# Nanobody substitutions against a Streptomyces STAS/SEC14 domain protein

The starting design was a 123-residue nanobody with no reliably modelled position on its target, a STAS/SEC14 domain-containing protein from Streptomyces. All structures and binding changes described here were computed, and none was confirmed by measurement.

Target sequence: MAGSARARIIALAGRRSWIVVEGRLPRSAAPYLSAVLRERCGQQAVVFLDLRQAQLSGAQEPRGAFLPDGPRVFHVMAEEPWRSLLARDRRVRWHGCAEEAWQAWCSGP

Starting design: QVQLVESGGGLVQAGGSLRLSCTASGRTSSIYMMAWFRQAPGKERDRVSAIAWFLNLTWYHDSVKGRFTISRDNAKNTVYLQMNSLKPEDTAVYYCAAMTLADGTPSSGTVYWGQGTQVTVSS

Here is the predicted structure of the unmutated complex.
Amino acid sequence: MAGSARARIIALAGRRSWIVVEGRLPRSAAPYLSAVLRERCGQQAVVFLDLRQAQLSGAQEPRGAFLPDGPRVFHVMAEEPWRSLLARDRRVRWHGCAEEAWQAWCSGP
Amino acid sequence: QVQLVESGGGLVQAGGSLRLSCTASGRTSSIYMMAWFRQAPGKERDRVSAIAWFLNLTWYHDSVKGRFTISRDNAKNTVYLQMNSLKPEDTAVYYCAAMTLADGTPSSGTVYWGQGTQVTVSS
Repeated sequence: MAGSARARIIALAGRRSWIVVEGRLPRSAAPYLSAVLRERCGQQAVVFLDLRQAQLSGAQEPRGAFLPDGPRVFHVMAEEPWRSLLARDRRVRWHGCAEEAWQAWCSGP
Repeated sequence: QVQLVESGGGLVQAGGSLRLSCTASGRTSSIYMMAWFRQAPGKERDRVSAIAWFLNLTWYHDSVKGRFTISRDNAKNTVYLQMNSLKPEDTAVYYCAAMTLADGTPSSGTVYWGQGTQVTVSS
């Protein structure tokens, strides 16, 4: 069953993208999010990912593969449970707010 | 599809102020960010400041923080750079840049540049 979540690209620069995910993800959130992000950013090297408005439906497997292969770095804005769910992906860099992430975007290559 | 016109450059003594303007025309609805760059003779073009439409956030290079302020007037499609406490090392050609999104695709966007405006700060 598909959820009501949507992923929007709101900024692009070279091989960097800023993606906002909003809405309720289906119960099998990992394969859904991974597939959606692969479509939006599979060719990007660096992804800025805002999950603060992305809602999970029920408990998720802690070892789920939420983020696709391809990108080297994910700059993620999120709270729990996302922080726990993504903790094992070593590509993730955490930001507490959009301003902090924006500073990283502007200072990057 | 986007044209940028800078103005406001000139000659000023150290410690003085200038205000640069950059007006965008054409297909401006796709602009998500505008920025100021500068290039001194024999040097690479450096980022100075940026302002994002979608987050209403600003950014400054460390060398100008506290002295320069970027702002926008959406009704006029204009971005300003207020430059205070100018130093001789701020002497450069200042360029306005606009970053646009591709029409709904995940492909890279396009960067448009203005012609540049000279700022000279004398000691």

Residues are numbered sequentially along each chain, without an antibody numbering scheme. Every substitution was made in the binder, on the running best at the time.

## Step 1: S108G

Introduced into CDR3, S108G left the predicted affinity about the same. Glycine removed a hydroxyl-bearing side chain and allowed the backbone more freedom, but neither version settled on the target, so there were no dependable contacts to compare. The starting design remained the running best.

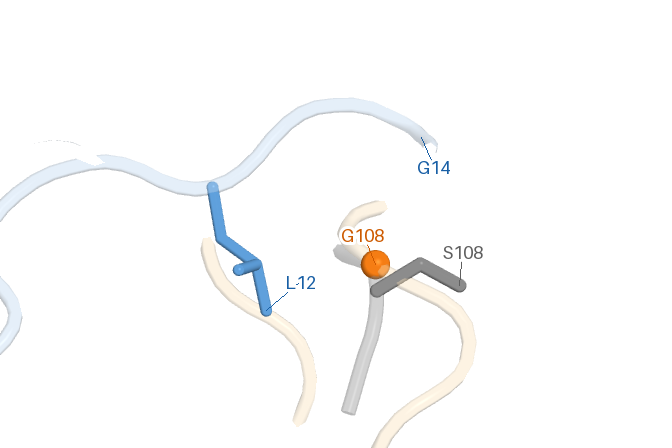
S108G is shown near target L12 and G14, with the old side chain in gray, the new one in orange and the target's residues in blue. Here and below, any dashes link polar atoms that lie close in one sampled model; the discussion ignores those that don't recur across predictions.

## Step 2: S107P

The modelled interface with S107P, also in CDR3, was far better than that of the running best. The binder now took a defined position, although the proline itself only grazed target L12. So little contact could hardly explain the gain. Proline restricts the backbone, and it may have held CDR3 in a shape that let other residues engage. S107P was carried forward.

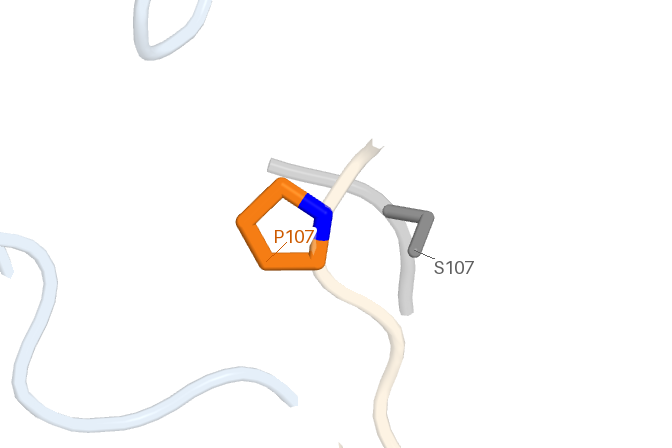
S107P is shown with the old binder laid onto the new pose and no target residue close enough to draw.

## Step 3: L55I

With L55I in CDR2, the binder was predicted to bind about as well as before. Leucine had only brushed target I10, whereas isoleucine packed against target W18 and W102. Binder T58 also gained a backbone hydrogen bond to W102, while binder L57 lost its packing on target A98. The gains and the loss may have offset each other, and L55I was not kept.

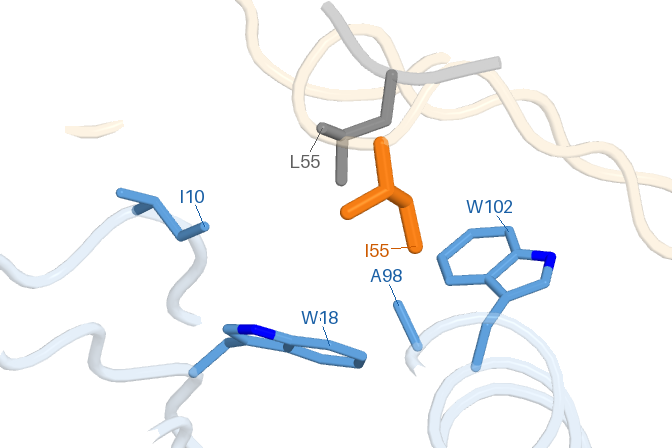
L55I is shown with target I10, W18, A98 and W102.

## Step 4: M33F

M33F in CDR1 lowered the predicted affinity. Both methionine and phenylalanine packed against W102 on the target's helix, and binder W59 gained contact with that tryptophan as well, so the contacts did not explain the decline. A rigid ring may have fitted this space less well than a flexible chain. Methionine stayed.

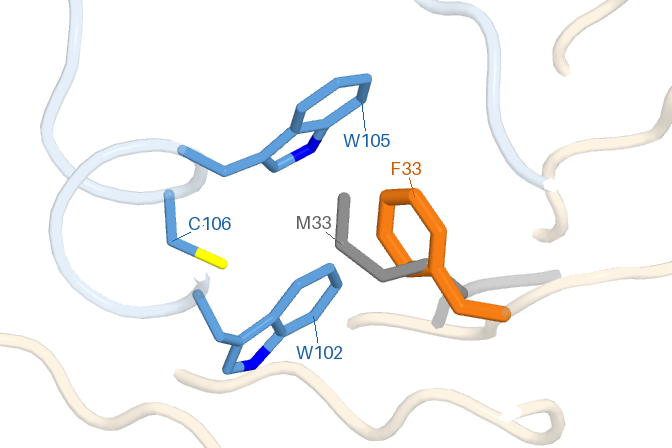
M33F is shown with target W102, W105 and C106.

## Step 5: Y32P+L57I

The computed interface with Y32P+L57I was far worse than that of the running best, and the binder no longer had a reliable placement. Y32 in CDR1 had packed on target A11 and hydrogen-bonded to the backbone of target L12. L57 in CDR2 had lain against A98, E99 and W102 on the target's helix.

Proline removed both the ring and the hydroxyl from one contact, while isoleucine moved the side-chain branch closer to the backbone at the other. Either could have been responsible, and neither was kept.

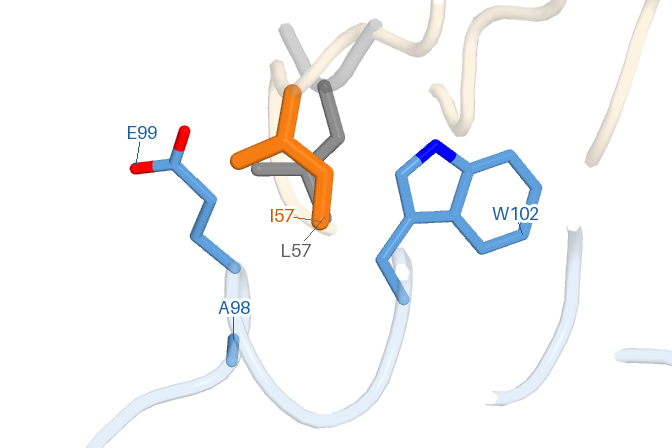
L57I is shown with target A98, E99 and W102.

## Step 6: A50E

With A50E in CDR2, the binder was expected to bind far worse. The alanine had made slight contact with target C106, and with glutamate the binder had no dependable pose. There was probably too little room for a longer side chain, or no partner to compensate for burying its charge. Alanine was retained.

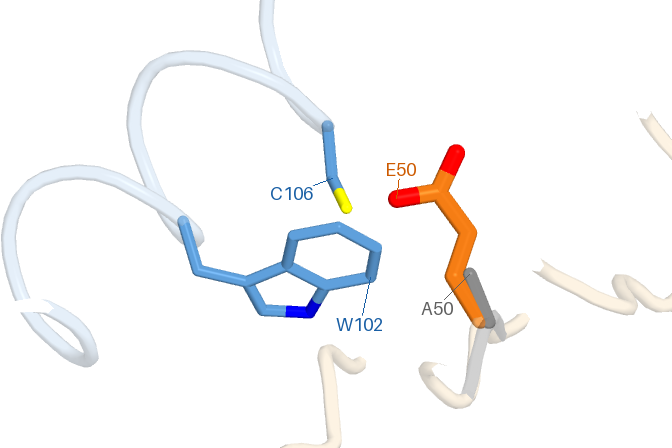
A50E is shown with target W102 and C106, the variant laid onto the earlier design's pose.

## Step 7: M33E

Introduced into CDR1, M33E improved the predicted affinity. Glutamate kept methionine's packing against target W102 and added a hydrogen bond to target W105. Binder L57 gained a backbone hydrogen bond to W102, while binder framework residue R47 lost one to the backbone of target G108.

Glutamate's methylene groups can lie against an aromatic ring while its carboxylate accepts a hydrogen bond from an indole NH, which plausibly suited this pair of tryptophans. M33E joined S107P in the running best.

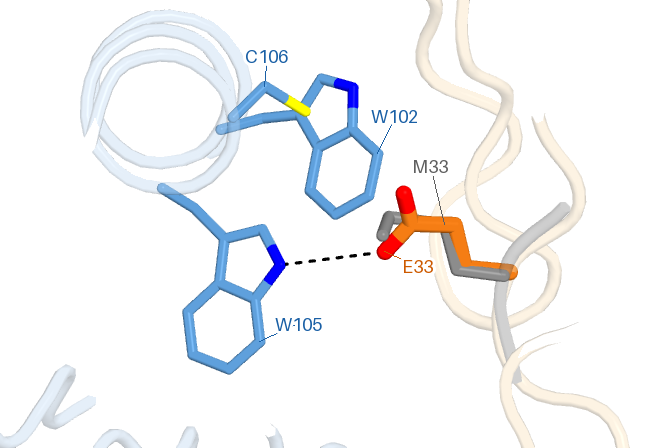
M33E is shown with target W102, W105 and C106.

## Step 8: L101Y

The modelled interface with L101Y in CDR3 was worse than that of the running best. Leucine had packed against I9, I10 and L12 on the target's strand. Tyrosine kept I9 and L12, lost I10 and hydrogen-bonded to target R40, which also formed a salt bridge with binder D103. The new polar contacts apparently did not repay a poorer fit to the aliphatic patch. Leucine stayed.

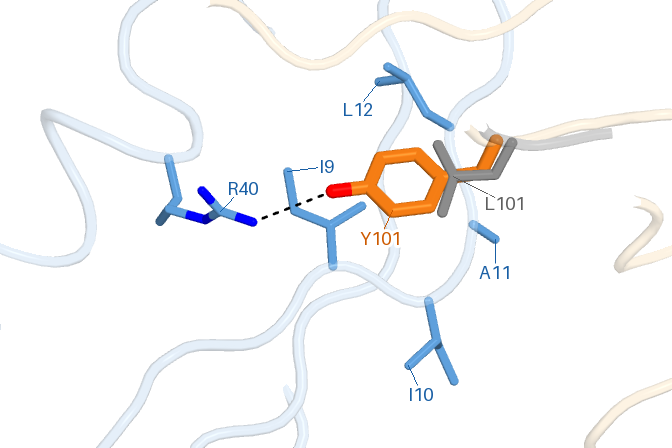
L101Y is shown with target I9, I10, A11, L12 and R40.

## Step 9: L101Y+P107V

With L101Y+P107V in CDR3, the binder was predicted to bind far worse. In the running best, L101 had covered target I9, I10 and L12, and P107 had packed on I9. The double variant could not be placed with confidence.

L101Y alone had cost less and kept a pose, so P107V appeared to add to the damage, perhaps by releasing the loop's backbone. Valine was not tried alone, and both substitutions were dropped.

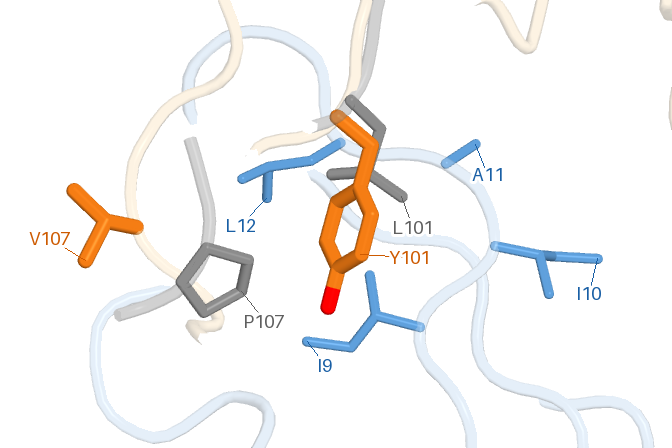
L101Y+P107V is shown with target I9, I10, A11 and L12.

## Step 10: E33Y

E33Y in CDR1 gave a far lower predicted affinity. Tyrosine still packed against target W102 but lost glutamate's hydrogen bond to target W105. Binder R47 regained its bond to the backbone of target G108, without rescuing the design. Together with M33F, this suggested that the position suited a slim, flexible side chain, preferably one able to bond to W105. Glutamate was retained.

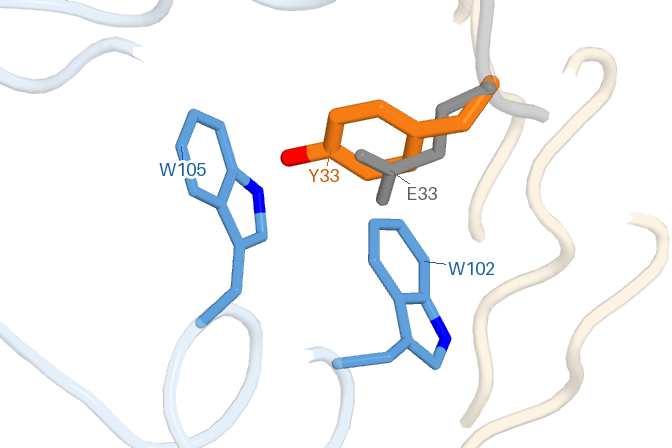
E33Y is shown with target W102 and W105.

## Step 11: A52S+L55E

The computed interface with A52S+L55E in CDR2 was better than that of the running best. Serine at binder position 52 packed against target W102, as alanine had. At position 55, leucine had by then only skimmed target A98. Glutamate instead formed a salt bridge with R52 in a target loop, though it also came close to the like charge of target D50.

Trading a little-used hydrophobic side chain for an ion pair was a plausible source of the gain, but neither substitution was tested separately. Both were carried forward.

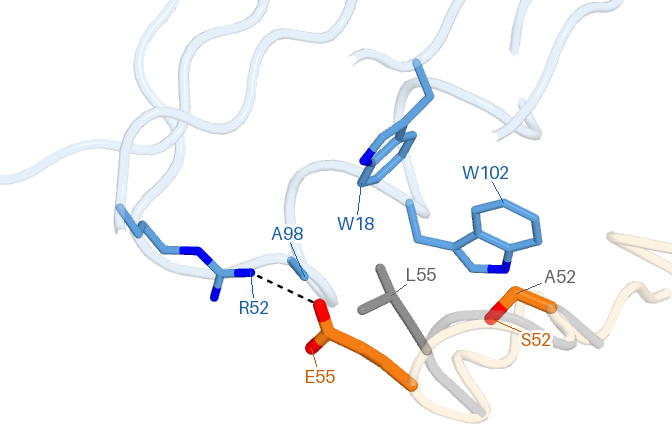
A52S+L55E is shown with target W18, R52, A98 and W102.

## Step 12: S30G

With S30G in CDR1, predicted binding was essentially unchanged. Neither serine nor glycine made a lasting contact with the target, consistent with a position outside the interface. The running best kept its serine.

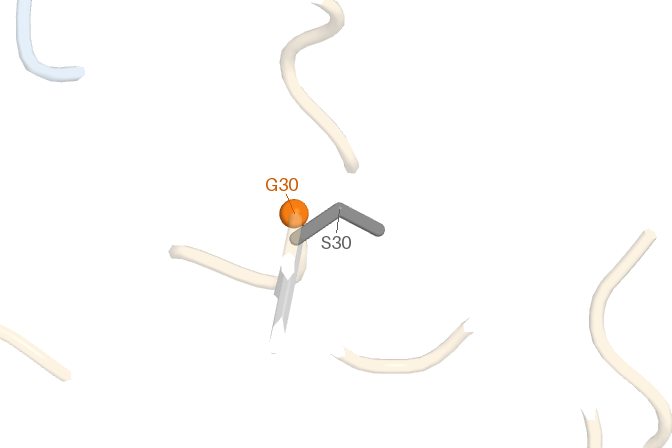
S30G is shown with no target residue close enough to draw.

## Step 13: F54L

Introduced into CDR2, F54L sharply reduced the predicted affinity. Phenylalanine had packed against target I10, W18 and W102, linking the strands to the helix, while leucine kept only a faint contact with I10. Binder E55 also moved out of contact with target R52 and D50, losing its salt bridge. The broad ring seemed both to fill a hydrophobic site and to position its neighbor. Phenylalanine stayed.

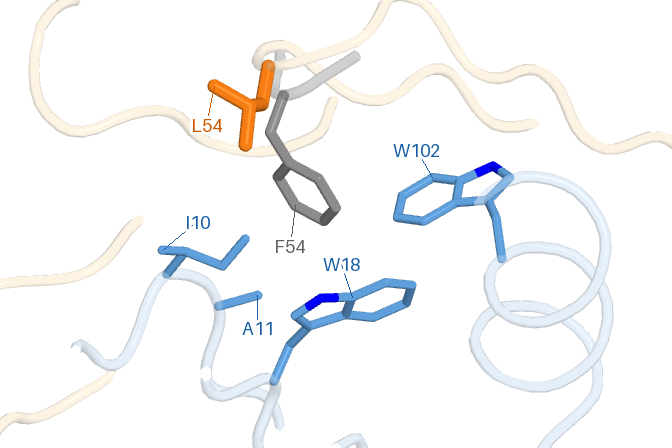
F54L is shown with target I10, A11, W18 and W102.

## Step 14: G109K

The modelled interface with G109K in CDR3 was worse than that of the running best. Glycine had scarcely reached target L12. Lysine packed against it, but binder Y32 lost its own packing on that residue. The long side chain may have displaced a more useful contact, and it was not kept.

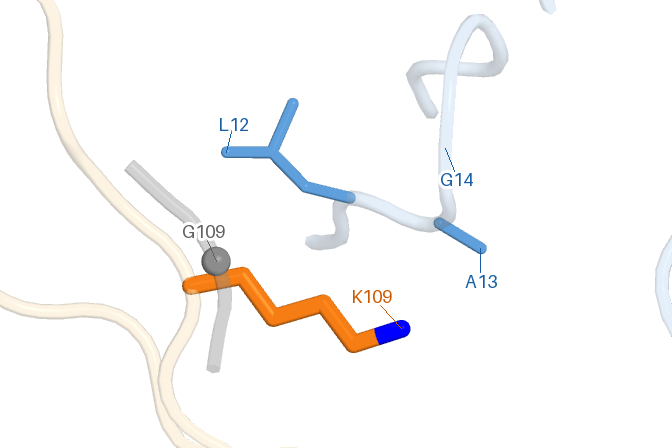
G109K is shown with target L12, A13 and G14.

## Step 15: Y32L

With Y32L in CDR1, the binder was expected to bind far worse. Tyrosine had packed on target A11 and L12 and hydrogen-bonded to the L12 backbone. Leucine packed on I10 and A11 and made no such bond.

The effect spread across the interface: binder F54 lost its packing on target I10, W18 and W102, while binder E55 came to rest on I10 and binder P107 on target R40. Y32 therefore appeared to hold the binder in register, a reading that also fitted the result for Y32P+L57I. Tyrosine was retained.

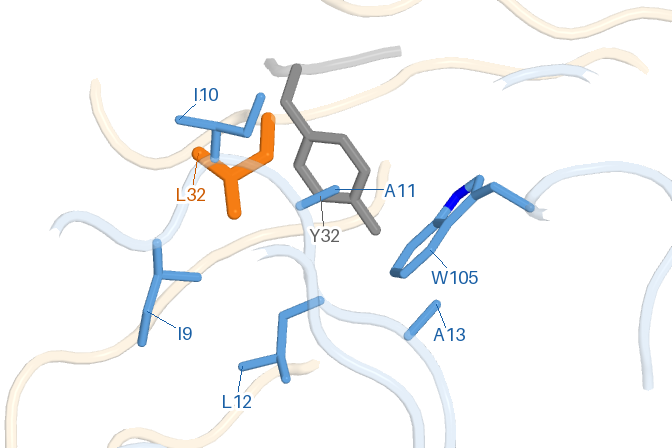
Y32L is shown with target I9, I10, A11, L12, A13 and W105.

## Step 16: W59L

W59L in CDR2 gave a much weaker predicted affinity. Tryptophan had packed on target Q103 and C106 and hydrogen-bonded to target S107. Leucine packed on W102, Q103 and C106 but had no side-chain donor for that bond.

Binder Y32 also lost its packing on target L12, E33 its hydrogen bond to target W105, and L57 its backbone bond to target W102. The indole probably braced the binder on the helix in a way the smaller side chain could not. Tryptophan stayed.

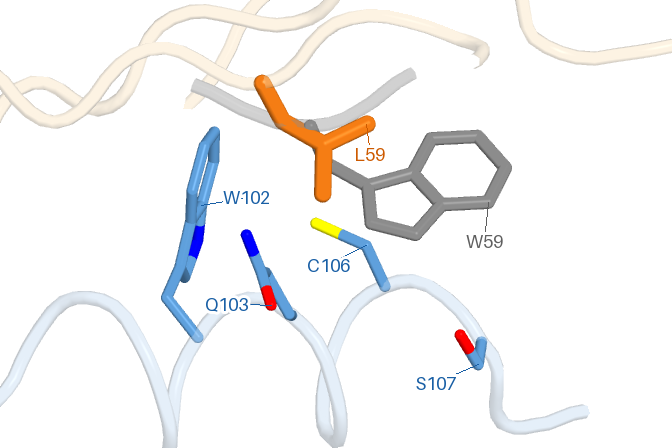
W59L is shown with target W102, Q103, C106 and S107.

## Step 17: P107K

The computed interface with P107K in CDR3 was worse than that of the running best. Proline had lightly touched target I9 and L12, and lysine touched only L12. That small difference explained little. As with serine and valine here, the loss of proline's backbone restraint was a more plausible cause. Proline was retained.

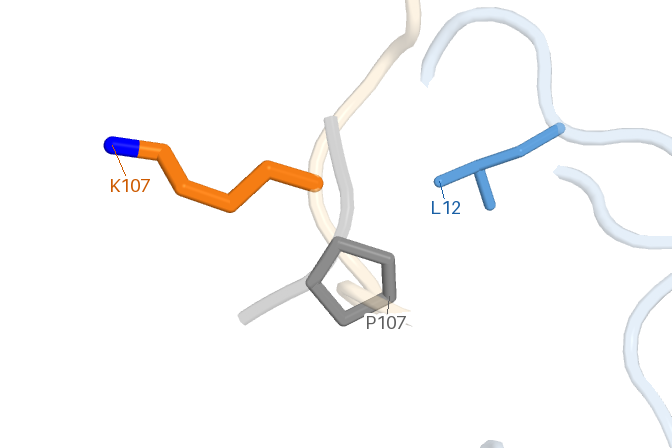
P107K is shown with target L12, the old binder laid onto the new pose.

## The overall best design

The best design came from step 11 and carried M33E+A52S+L55E+S107P. It was predicted to bind far better than the starting design, with a confidently modelled interface.

Final design: QVQLVESGGGLVQAGGSLRLSCTASGRTSSIYEMAWFRQAPGKERDRVSAISWFENLTWYHDSVKGRFTISRDNAKNTVYLQMNSLKPEDTAVYYCAAMTLADGTPPSGTVYWGQGTQVTVSS

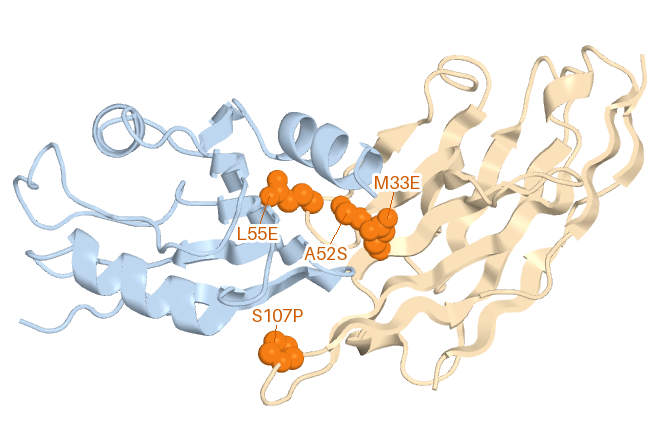
The whole final complex is shown with the target in pale blue, the binder in pale orange and the side chains that differ from the start as orange spheres.

## What the predictions favor for this target

The modelled site joined the target's strand residues I9 to L12 and W18 with its helix from A98 to S107, and W102 was the hub. On the strand side, the predictions favored binder Y32 for packing and a hydrogen bond to the target backbone, and an aliphatic L101 against target I9, I10 and L12. An aromatic F54 bridged from there to the helix.

Along the helix, they favored a slim hydrogen-bond acceptor, E33, beside target W102 and W105, and the large indole of W59 against target Q103, C106 and S107. Binder L57 added packing and T58 a backbone hydrogen bond, though neither was changed alone. Binder E55 paired with target R52, but its benefit was seen only together with A52S. Proline was favored at binder position 107, probably for loop shape.

The predictions argued against leucine in place of binder Y32, F54 or W59, aromatic rings at positions 33 and 101, and long charged side chains at the small positions 50 and 109. Added contacts did not reliably improve predicted binding, and the better variants kept the binder engaged with both strand and helix.